Researcher: The target is a carboxypeptidase regulatory-like domain-containing protein from Burkholderiales: MAPNRRGIRGLAGAMLAAGLLLGSAAQAQSESALPTVQKSGAVEYLSGGIGLDESTAIKSASRHWPLSLVFSVQAAGKAEFASDVKLEIRDAKGAVVLETTASGPFLLAKLAPGSYSLRASLAGKTLDRKVQVKAGSSARVELVWPAGTNQGQS

The starting design is a nanobody: QVQLQESGGGLVQAGGSLRLSCAASGHTSSIEIVGWFRQAPGKEREFVGAIYVFWNVKSYADSVKDRFTISRDNAKNTVYLEMNNLKPEDTAVYYCAATHRLIYELYKQELYDYWGQGTQVTVSS

Here is the predicted structure of the unmutated complex.
């Protein structure tokens, strides 16, 4: 049983391992790379972006979403994007409107205009932020944990 | 296709502050990352810090992380390097660099496609 030869496909950060000097071509990013839209109550959201295709799709989609979150850990000279962040969003009345664990370092949420409190936890460390969502615009929030946060578990 | 121009360099006393600008022109909408590098006389060019332009995620060299801050002005296609508590060892030509690629090893200068001409920063004791 011989394995089928496949074209070279790059993952995020992966070098193209093209064995051929000819025929290597950058593939166009697919719109189908966007993570599936999910719901938490009435709030639509999506999360992902571990791979290059997904991160590019989320970036392109984000201009049409009221709230965009990015999660990272400080690292000298490198990007350390974080996944599996536990996220809770409360409205101005204190009611939870979104509660999820982000499957990748990016999350888009379709929130009605208003004031919200974000609580994000990574490896037991919590960050809090307040955000305003305005009609017709996109809020972009970066949540950054201190260096070493995503090292080890307990 | 992309042209970068640094400005804001000059002479400053130790302990002082300076803000450098990196203005981008040309095909700027696809720039993913802007980095700052510096080169002191007789030394190799070294990483200072970088920003993912869209996500506003930043990373710095350990030698500057508590003194330097990178920010951006989306409306002006400009990235800034705010340098505080300057030391004589910060004396160098400062370069901004940019790439269209999403890279993760931000310190690797060979991964940046476009470079400015540099601006001199001199910190006197």
């Amino acid at each position: 049983m011989a394995p089928n030869r496949r074209g070279i496909r790059g993952l995020a950060g992966a070098m193209l391992a093209a064995g051929l000097l000819l025929g290597s071509a950058a593939q166009a990013q697919s719109e189908s790379a966007l993570p599936t839209v999910q719901k938490s109550g009435a709030v639509e959201y999506l999360s992902g972006g571990i791979g290059l295709d997904e991160s590019t799709a989320i970036k392109s989609a984000s201009r049409h979403w009221p709230l965009s979150l990015v999660f990272s850990v400080q690292a000298a000279g490198k990007a350390e994007f974080a996944s599996d962040v536990k996220l809770e969003i409360r409205d101005a009345k204190g009611a939870v409107v979104l509660e999820t664990t982000a499957s990748g370092p990016f999350l888009l949420a379709k929130l009605a205009p208003g004031s919200y409190s974000l609580r994000a936890s990574l490896a037991g460390k919590t960050l809090d932020r307040k955000v305003q969502v305005k009609a017709g615009s996109s809020a972009r929030v970066e949540l950054v944990w201190p260096a070493g946060t995503n090292q080890g578990q307990s | 296709q992309v042209q970068l121009q640094e400005s804001g360099g000059g002479l400053v006393q130790a302990g002082g502050s300076l803000r450098l600008s990196c203005a981008a022109s040309g095909h700027t909408s696809s720039i993913e990352i802007v980095g700052w590098f510096r080169q002191a006389p007789g030394k190799e060019r070294e990483f200072v810090g970088a920003i993912y332009v869209f996500w506003n995620v930043k990373s710095y060299a350990d030698s500057v992380k508590d003194r330097f801050t990178i920010s951006r002005d989306n409306a002006k296609n400009t990235v800034y390097l705010e340098m505080n508590n300057l030391k004589p060892e910060d004396t160098a030509v400062y370069y901004c660099a940019a790439t269209h690629r999403l890279i993760y090893e931000l310190y690797k200068q060979e991964l940046y496609d476009y470079w400015g001409q540099g601006t001199q920063v001199t910190v006197s004791s």

How does it sit?

Modeller: Every structure and outcome here comes from prediction, with nothing measured in an assay. Numbering runs sequentially along each chain, without an antibody scheme.

In CDR1, binder E32 forms a salt bridge with K59 on a target helix. In CDR2, F54 and W55 lie against target K59 and R140, with W55 also reaching I58, V70 and F106. Binder N56 hydrogen-bonds to target E142, while binder Y52 and V57 meet target F81.

The target loop from A75 to A79 is held largely through its backbone, by hydrogen bonds from binder S59, Y60 and the CDR3 residues Y104, L106 and Y107. Binder L102 touches target L52.

Researcher: I only have budget for replacements that improve binding. Does L102V qualify?

Modeller: It qualifies; predicted binding goes up, and this becomes the running best. In CDR3, valine rests against the target's helical L52 just as leucine does. The shorter, branched side chain may fit more neatly or steady the loop, but the contacts don't reveal the reason.

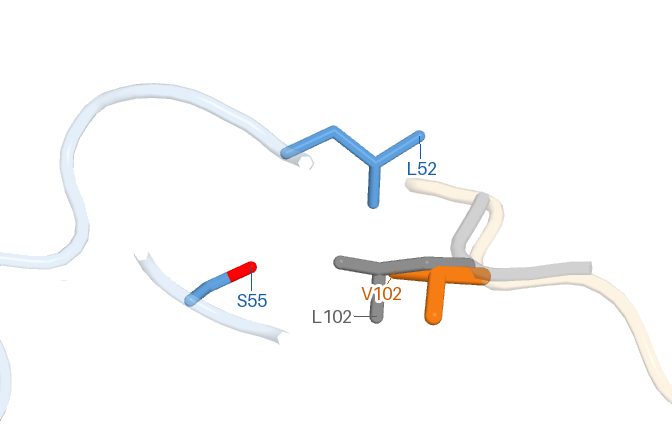
L102V near target L52 and S55, with the old side chain gray, the new one orange and target residues blue. Dashes in these pictures mark polar contacts in a single prediction; the text goes by what most predictions agree on, which may be fewer bonds.

Researcher: Would F54Q make that binder better?

Modeller: Probably not; it looks far worse. The binder's phenylalanine lies against target K59 and R140, and its backbone hydrogen-bonds to R140. With glutamine, no reliable pose emerges. An aromatic face suits long, positively charged side chains, and a flexible amide is presumably a poor substitute.

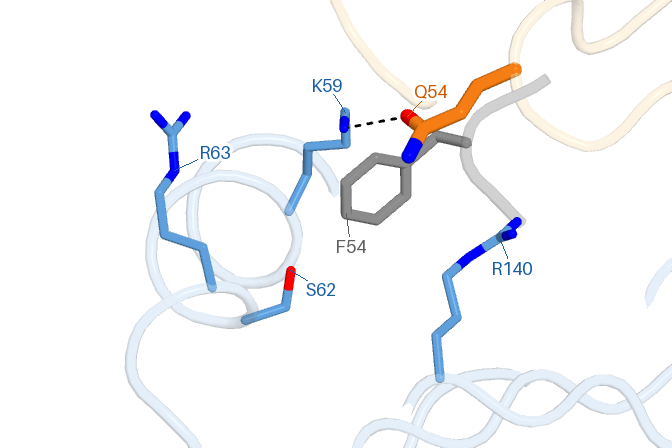
F54Q with target K59, S62, R63 and R140.

Researcher: What is the impact of Y107L on binding strength?

Modeller: Predicted strength drops sharply, so we keep tyrosine. This CDR3 residue makes a backbone hydrogen bond with target G77 and covers G77 and K78. The leucine variant cannot be placed with confidence. Glycine leaves the target's backbone exposed, and a flat ring probably lies on it better than a branched chain.

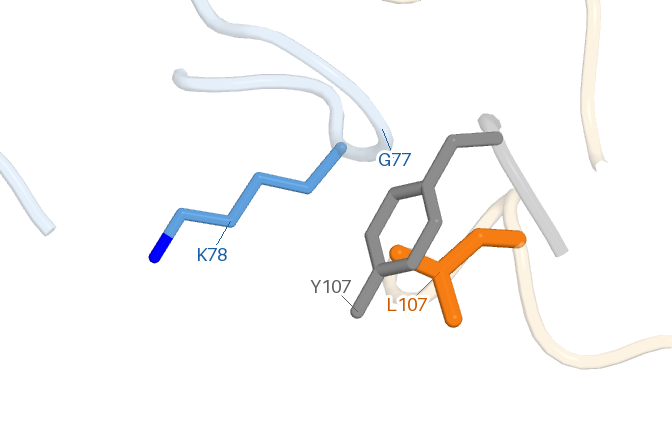
Y107L with target G77 and K78.

Researcher: Tell me if Y104H compromises binding.

Modeller: No, predicted binding is intact, though with no gain the running best stays. Binder Y104 bonds backbone to backbone with target A79 and leans on F81. Histidine keeps the bond and leans on A79 instead, which suggests the F81 contact is dispensable at this position.

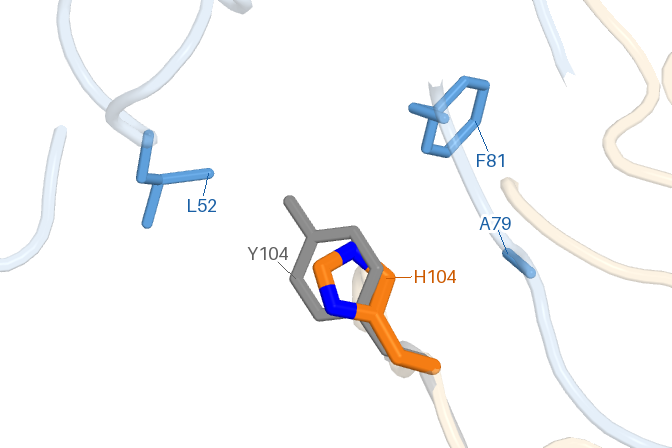
Y104H with target L52, A79 and F81.

Researcher: Does Y104W earn a place in my budget?

Modeller: It doesn't; predicted binding goes far down. Tyrosine's hold on target A79 and F81 gives way to a complex with no dependable arrangement. The larger double ring may not fit where the backbone has to approach A79.

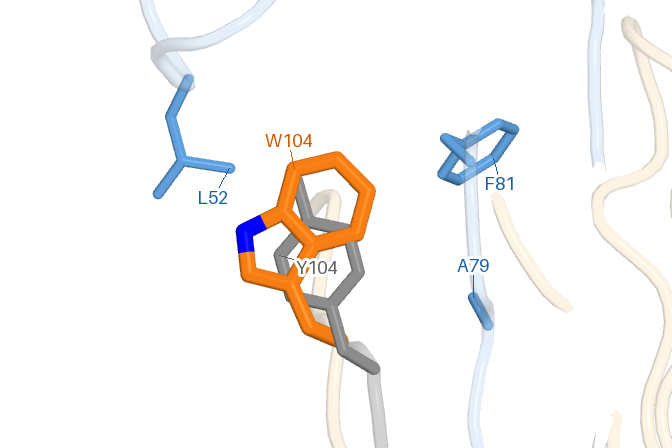
Y104W with target L52, A79 and F81.

Researcher: Would Y104N be an improvement?

Modeller: Probably not; it looks unchanged, and tyrosine stays. Asparagine preserves the backbone bond to target A79 but gives up the packing on F81. Binder Y60 also loses its backbone bond to target G77. A ring seems optional at 104, provided the link to A79 survives.

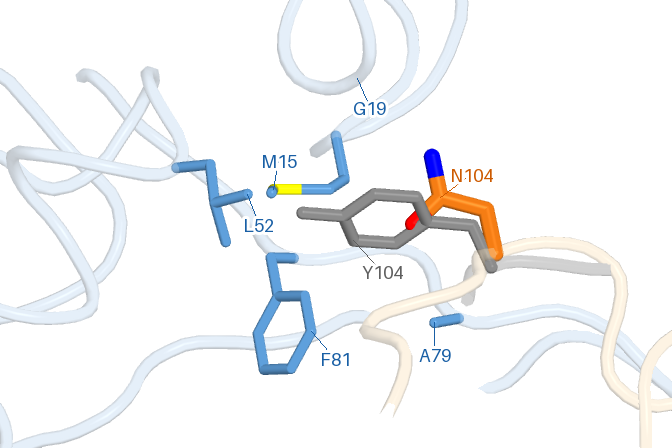
Y104N with target M15, G19, L52, A79 and F81.

Researcher: Identify the impact of E32D.

Modeller: Computed binding strength decreases greatly. Glutamate in CDR1 pairs with target K59, whereas the aspartate variant finds no convincing pose. The charge is the same but the side chain is one carbon shorter, so reach and geometry probably matter.

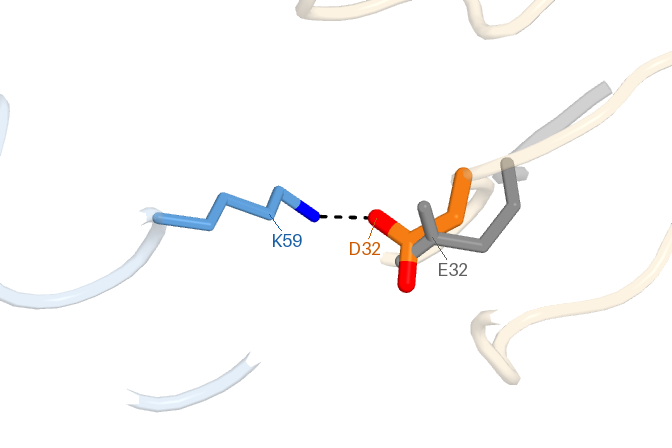
E32D with target K59.

Researcher: Does Y107K compromise binding?

Modeller: Yes, severely, according to the prediction. Lysine keeps the backbone bond to target G77 but loses tyrosine's packing on G77 and K78, and binder Y60's bond to G77 disappears too. A positive charge near K78 may be unwelcome, but since leucine also fares badly, the missing ring is the likelier common cause.

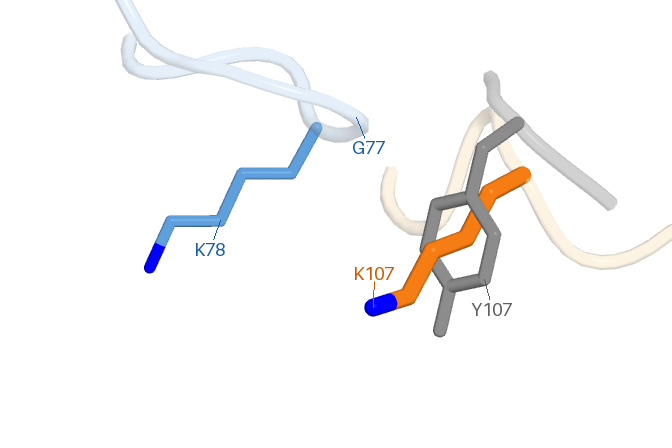
Y107K with target G77 and K78.

Researcher: Does E32R qualify for the budget?

Modeller: It doesn't; expected binding falls steeply. Arginine puts a positive charge where glutamate forms its salt bridge with target K59, and the resulting pose is too uncertain to read. Repulsion is plausible, though aspartate suggests that merely disturbing the glutamate's pairing is costly.

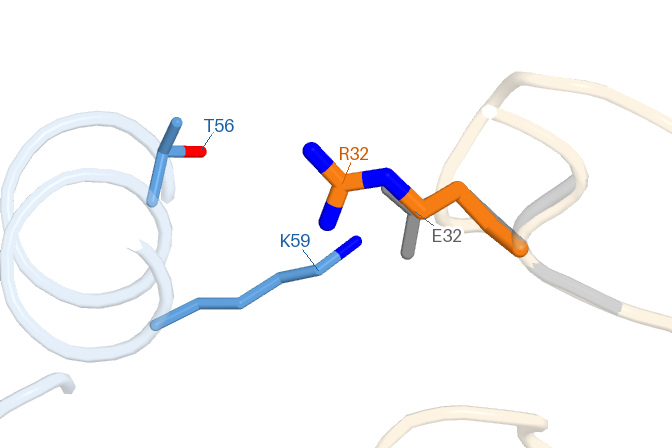
E32R with target T56 and K59, the variant overlaid on the earlier design's pose.

Researcher: Would L106G make the binder better?

Modeller: Probably not; it looks much worse. This CDR3 leucine rests on target K78 while its backbone bonds to G77. With glycine, the binder has no well-defined placement. Glycine could in principle make the same bond, but it removes the packing and probably loosens the loop.

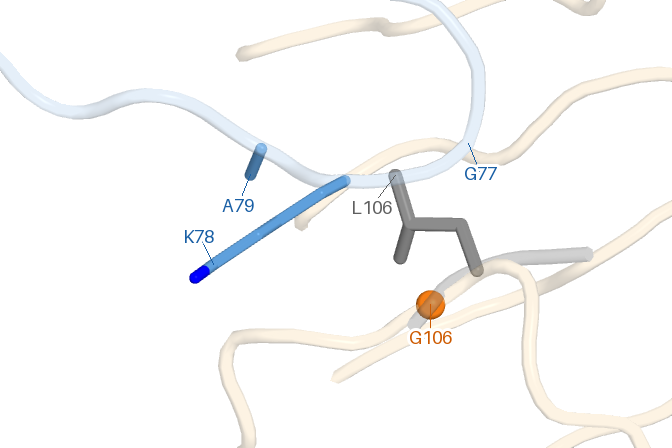
L106G with target G77, K78 and A79.

Researcher: What does W55F do to binding strength?

Modeller: It decreases heavily in the prediction, so tryptophan stays. Binder W55 spans the target's helical K59 and the strand residues V70, F106 and R140. Phenylalanine yields no trustworthy complex. It is still aromatic, but may be too small to fill the space between helix and sheet.

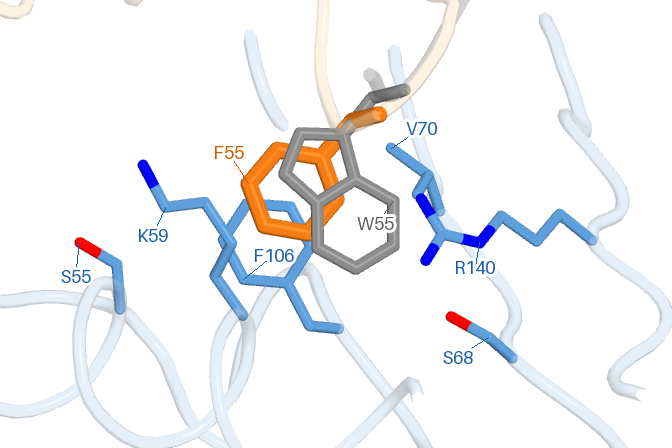
W55F with target S55, K59, S68, V70, F106 and R140.

Researcher: Tell me if F54Y compromises binding.

Modeller: It doesn't; it strengthens predicted binding and becomes the running best, joining V102. Tyrosine retains phenylalanine's packing on target K59 and R140 and the backbone bond to R140, and adds a hydrogen bond to S62 on the target helix. The gain likely comes from giving the same ring a hydroxyl with a partner in reach.

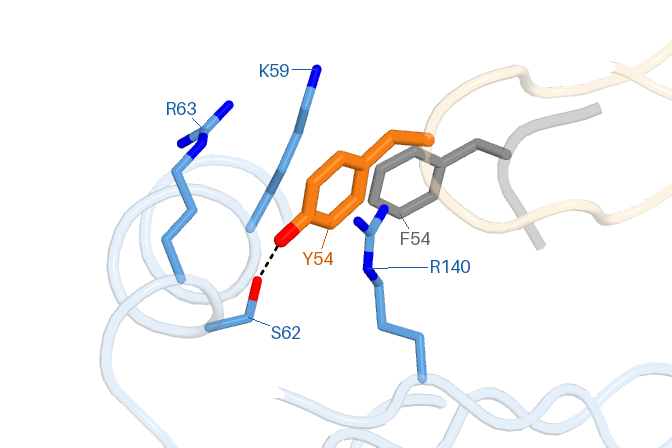
F54Y with target K59, S62, R63 and R140.

Researcher: Is K108R worth spending on?

Modeller: No; modelled binding is flat, and lysine stays. Neither side chain at this CDR3 position touches the target consistently, so exchanging one positive charge for another has little to act on.

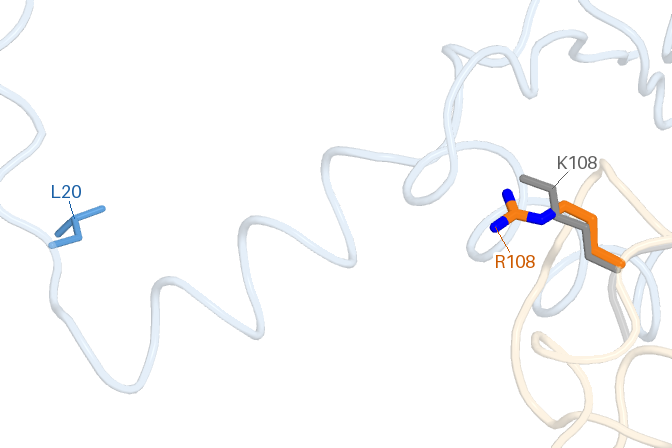
K108R with target L20.

Researcher: Would the binder be better with Y52L?

Modeller: Probably, yes, and it joins V102 and Y54 in the running best. In CDR2, tyrosine touches target A79 and F81, while leucine touches only A79. Binder V57 also loses contact with F81, and binder Y104 gains contact with A79. The smaller hydrophobic residue may let the binder settle around the target loop, although the contacts alone don't establish that.

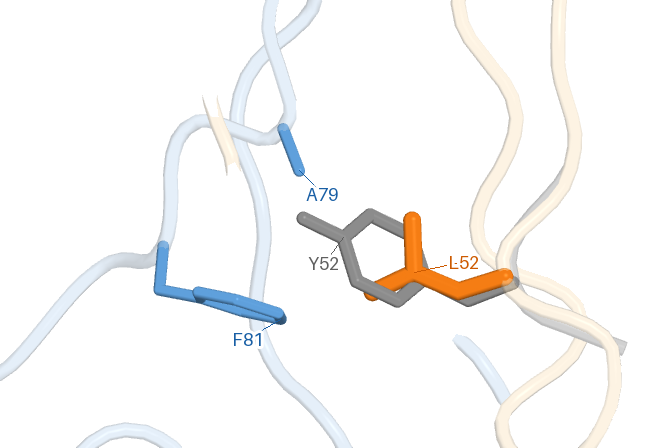
Binder Y52L with target A79 and F81.

Researcher: Identify the impact of Y104M.

Modeller: Predicted binding strength decreases sharply. Binder Y104 now packs on target A79 and F81 besides its backbone bond to A79, whereas methionine keeps no lasting contact. Histidine and asparagine, tolerated in an earlier design, both preserve that bond. Perhaps a compact, flat, polar group supports the local backbone better than a flexible hydrophobic chain.

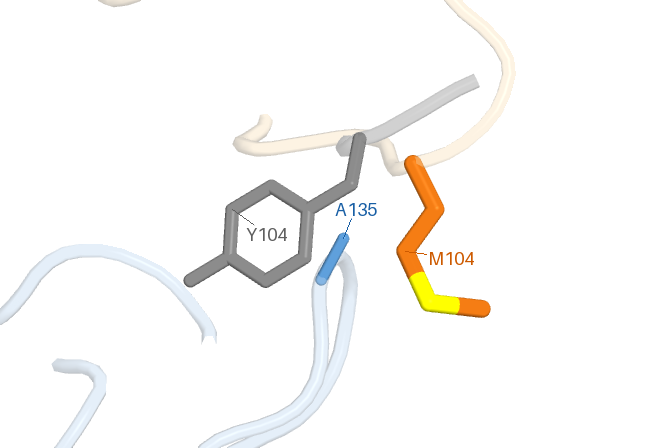
Y104M with target A135, the old binder overlaid on the new pose.

Researcher: Does Y54I compromise binding?

Modeller: Yes, predicted binding is badly compromised. In the running best, binder Y54 lies against target K59 and R140 and hydrogen-bonds to S62 and the K59 backbone, while its own backbone bonds to R140. Isoleucine retains only the packing on K59. Together with glutamine, this points to a need for an aromatic ring, beyond simple hydrophobicity.

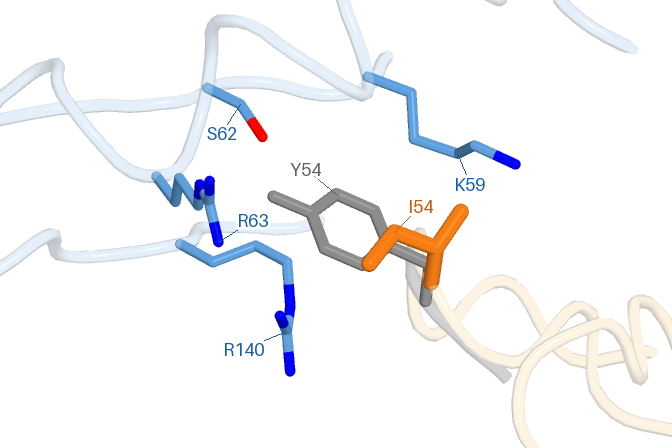
Y54I with target K59, S62, R63 and R140.

Researcher: On the current running best, does E32D qualify for my budget?

Modeller: It doesn't; predicted binding again goes far down. This time aspartate does form the salt bridge with target K59, as glutamate does, but the binder's pose shifts. The shorter side chain may reach its partner only at the expense of the fit elsewhere.

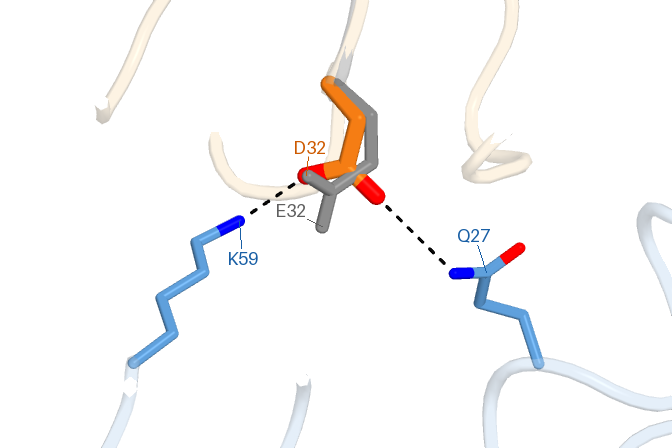
E32D with target Q27 and K59, the old binder overlaid on the new pose.

Researcher: Which design comes out best over all the rounds?

Modeller: The one carrying L102V, F54Y and Y52L: QVQLQESGGGLVQAGGSLRLSCAASGHTSSIEIVGWFRQAPGKEREFVGAILVYWNVKSYADSVKDRFTISRDNAKNTVYLEMNNLKPEDTAVYYCAATHRVIYELYKQELYDYWGQGTQVTVSS

Its predicted binding is far better than the starting design's, and the interface is modelled with confidence.

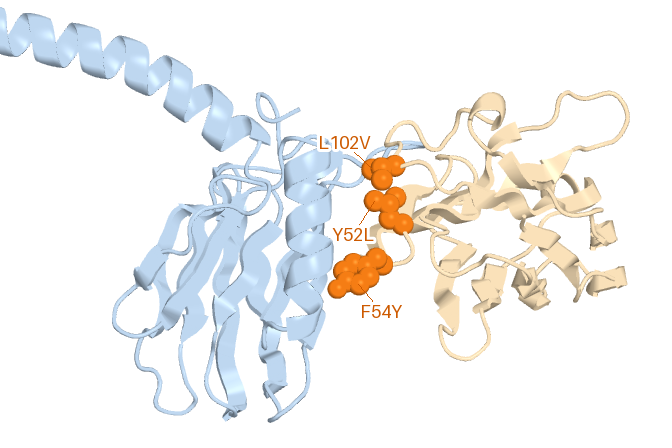
The whole final complex, with the target pale blue, the binder pale orange and side chains that differ from the start as orange spheres.

Researcher: So what does this target want from a binder?

Modeller: Around the target's helix and sheet, the predictions favor glutamate at binder position 32 to pair with K59, tyrosine at 54 to lie against K59 and R140 and bond to S62, and tryptophan at 55 to reach V70 and F106. Binder N56 keeps its bond to target E142, though no replacement probes its value.

Along the target loop from A75 to A79, they favor backbone hydrogen bonds supported by suitable side chains, with leucine at binder 106 and tyrosine at 107. Binder 104 accepts tyrosine, histidine or asparagine, all of which keep the bond to A79. Modest hydrophobic residues do better than the larger originals at two binder positions, leucine at 52 and valine at 102.

The predictions argue against shortening or reversing the charged side chain at binder 32, removing the rings at 54 or 107, shrinking 55, putting glycine at 106, or using tryptophan or methionine at 104.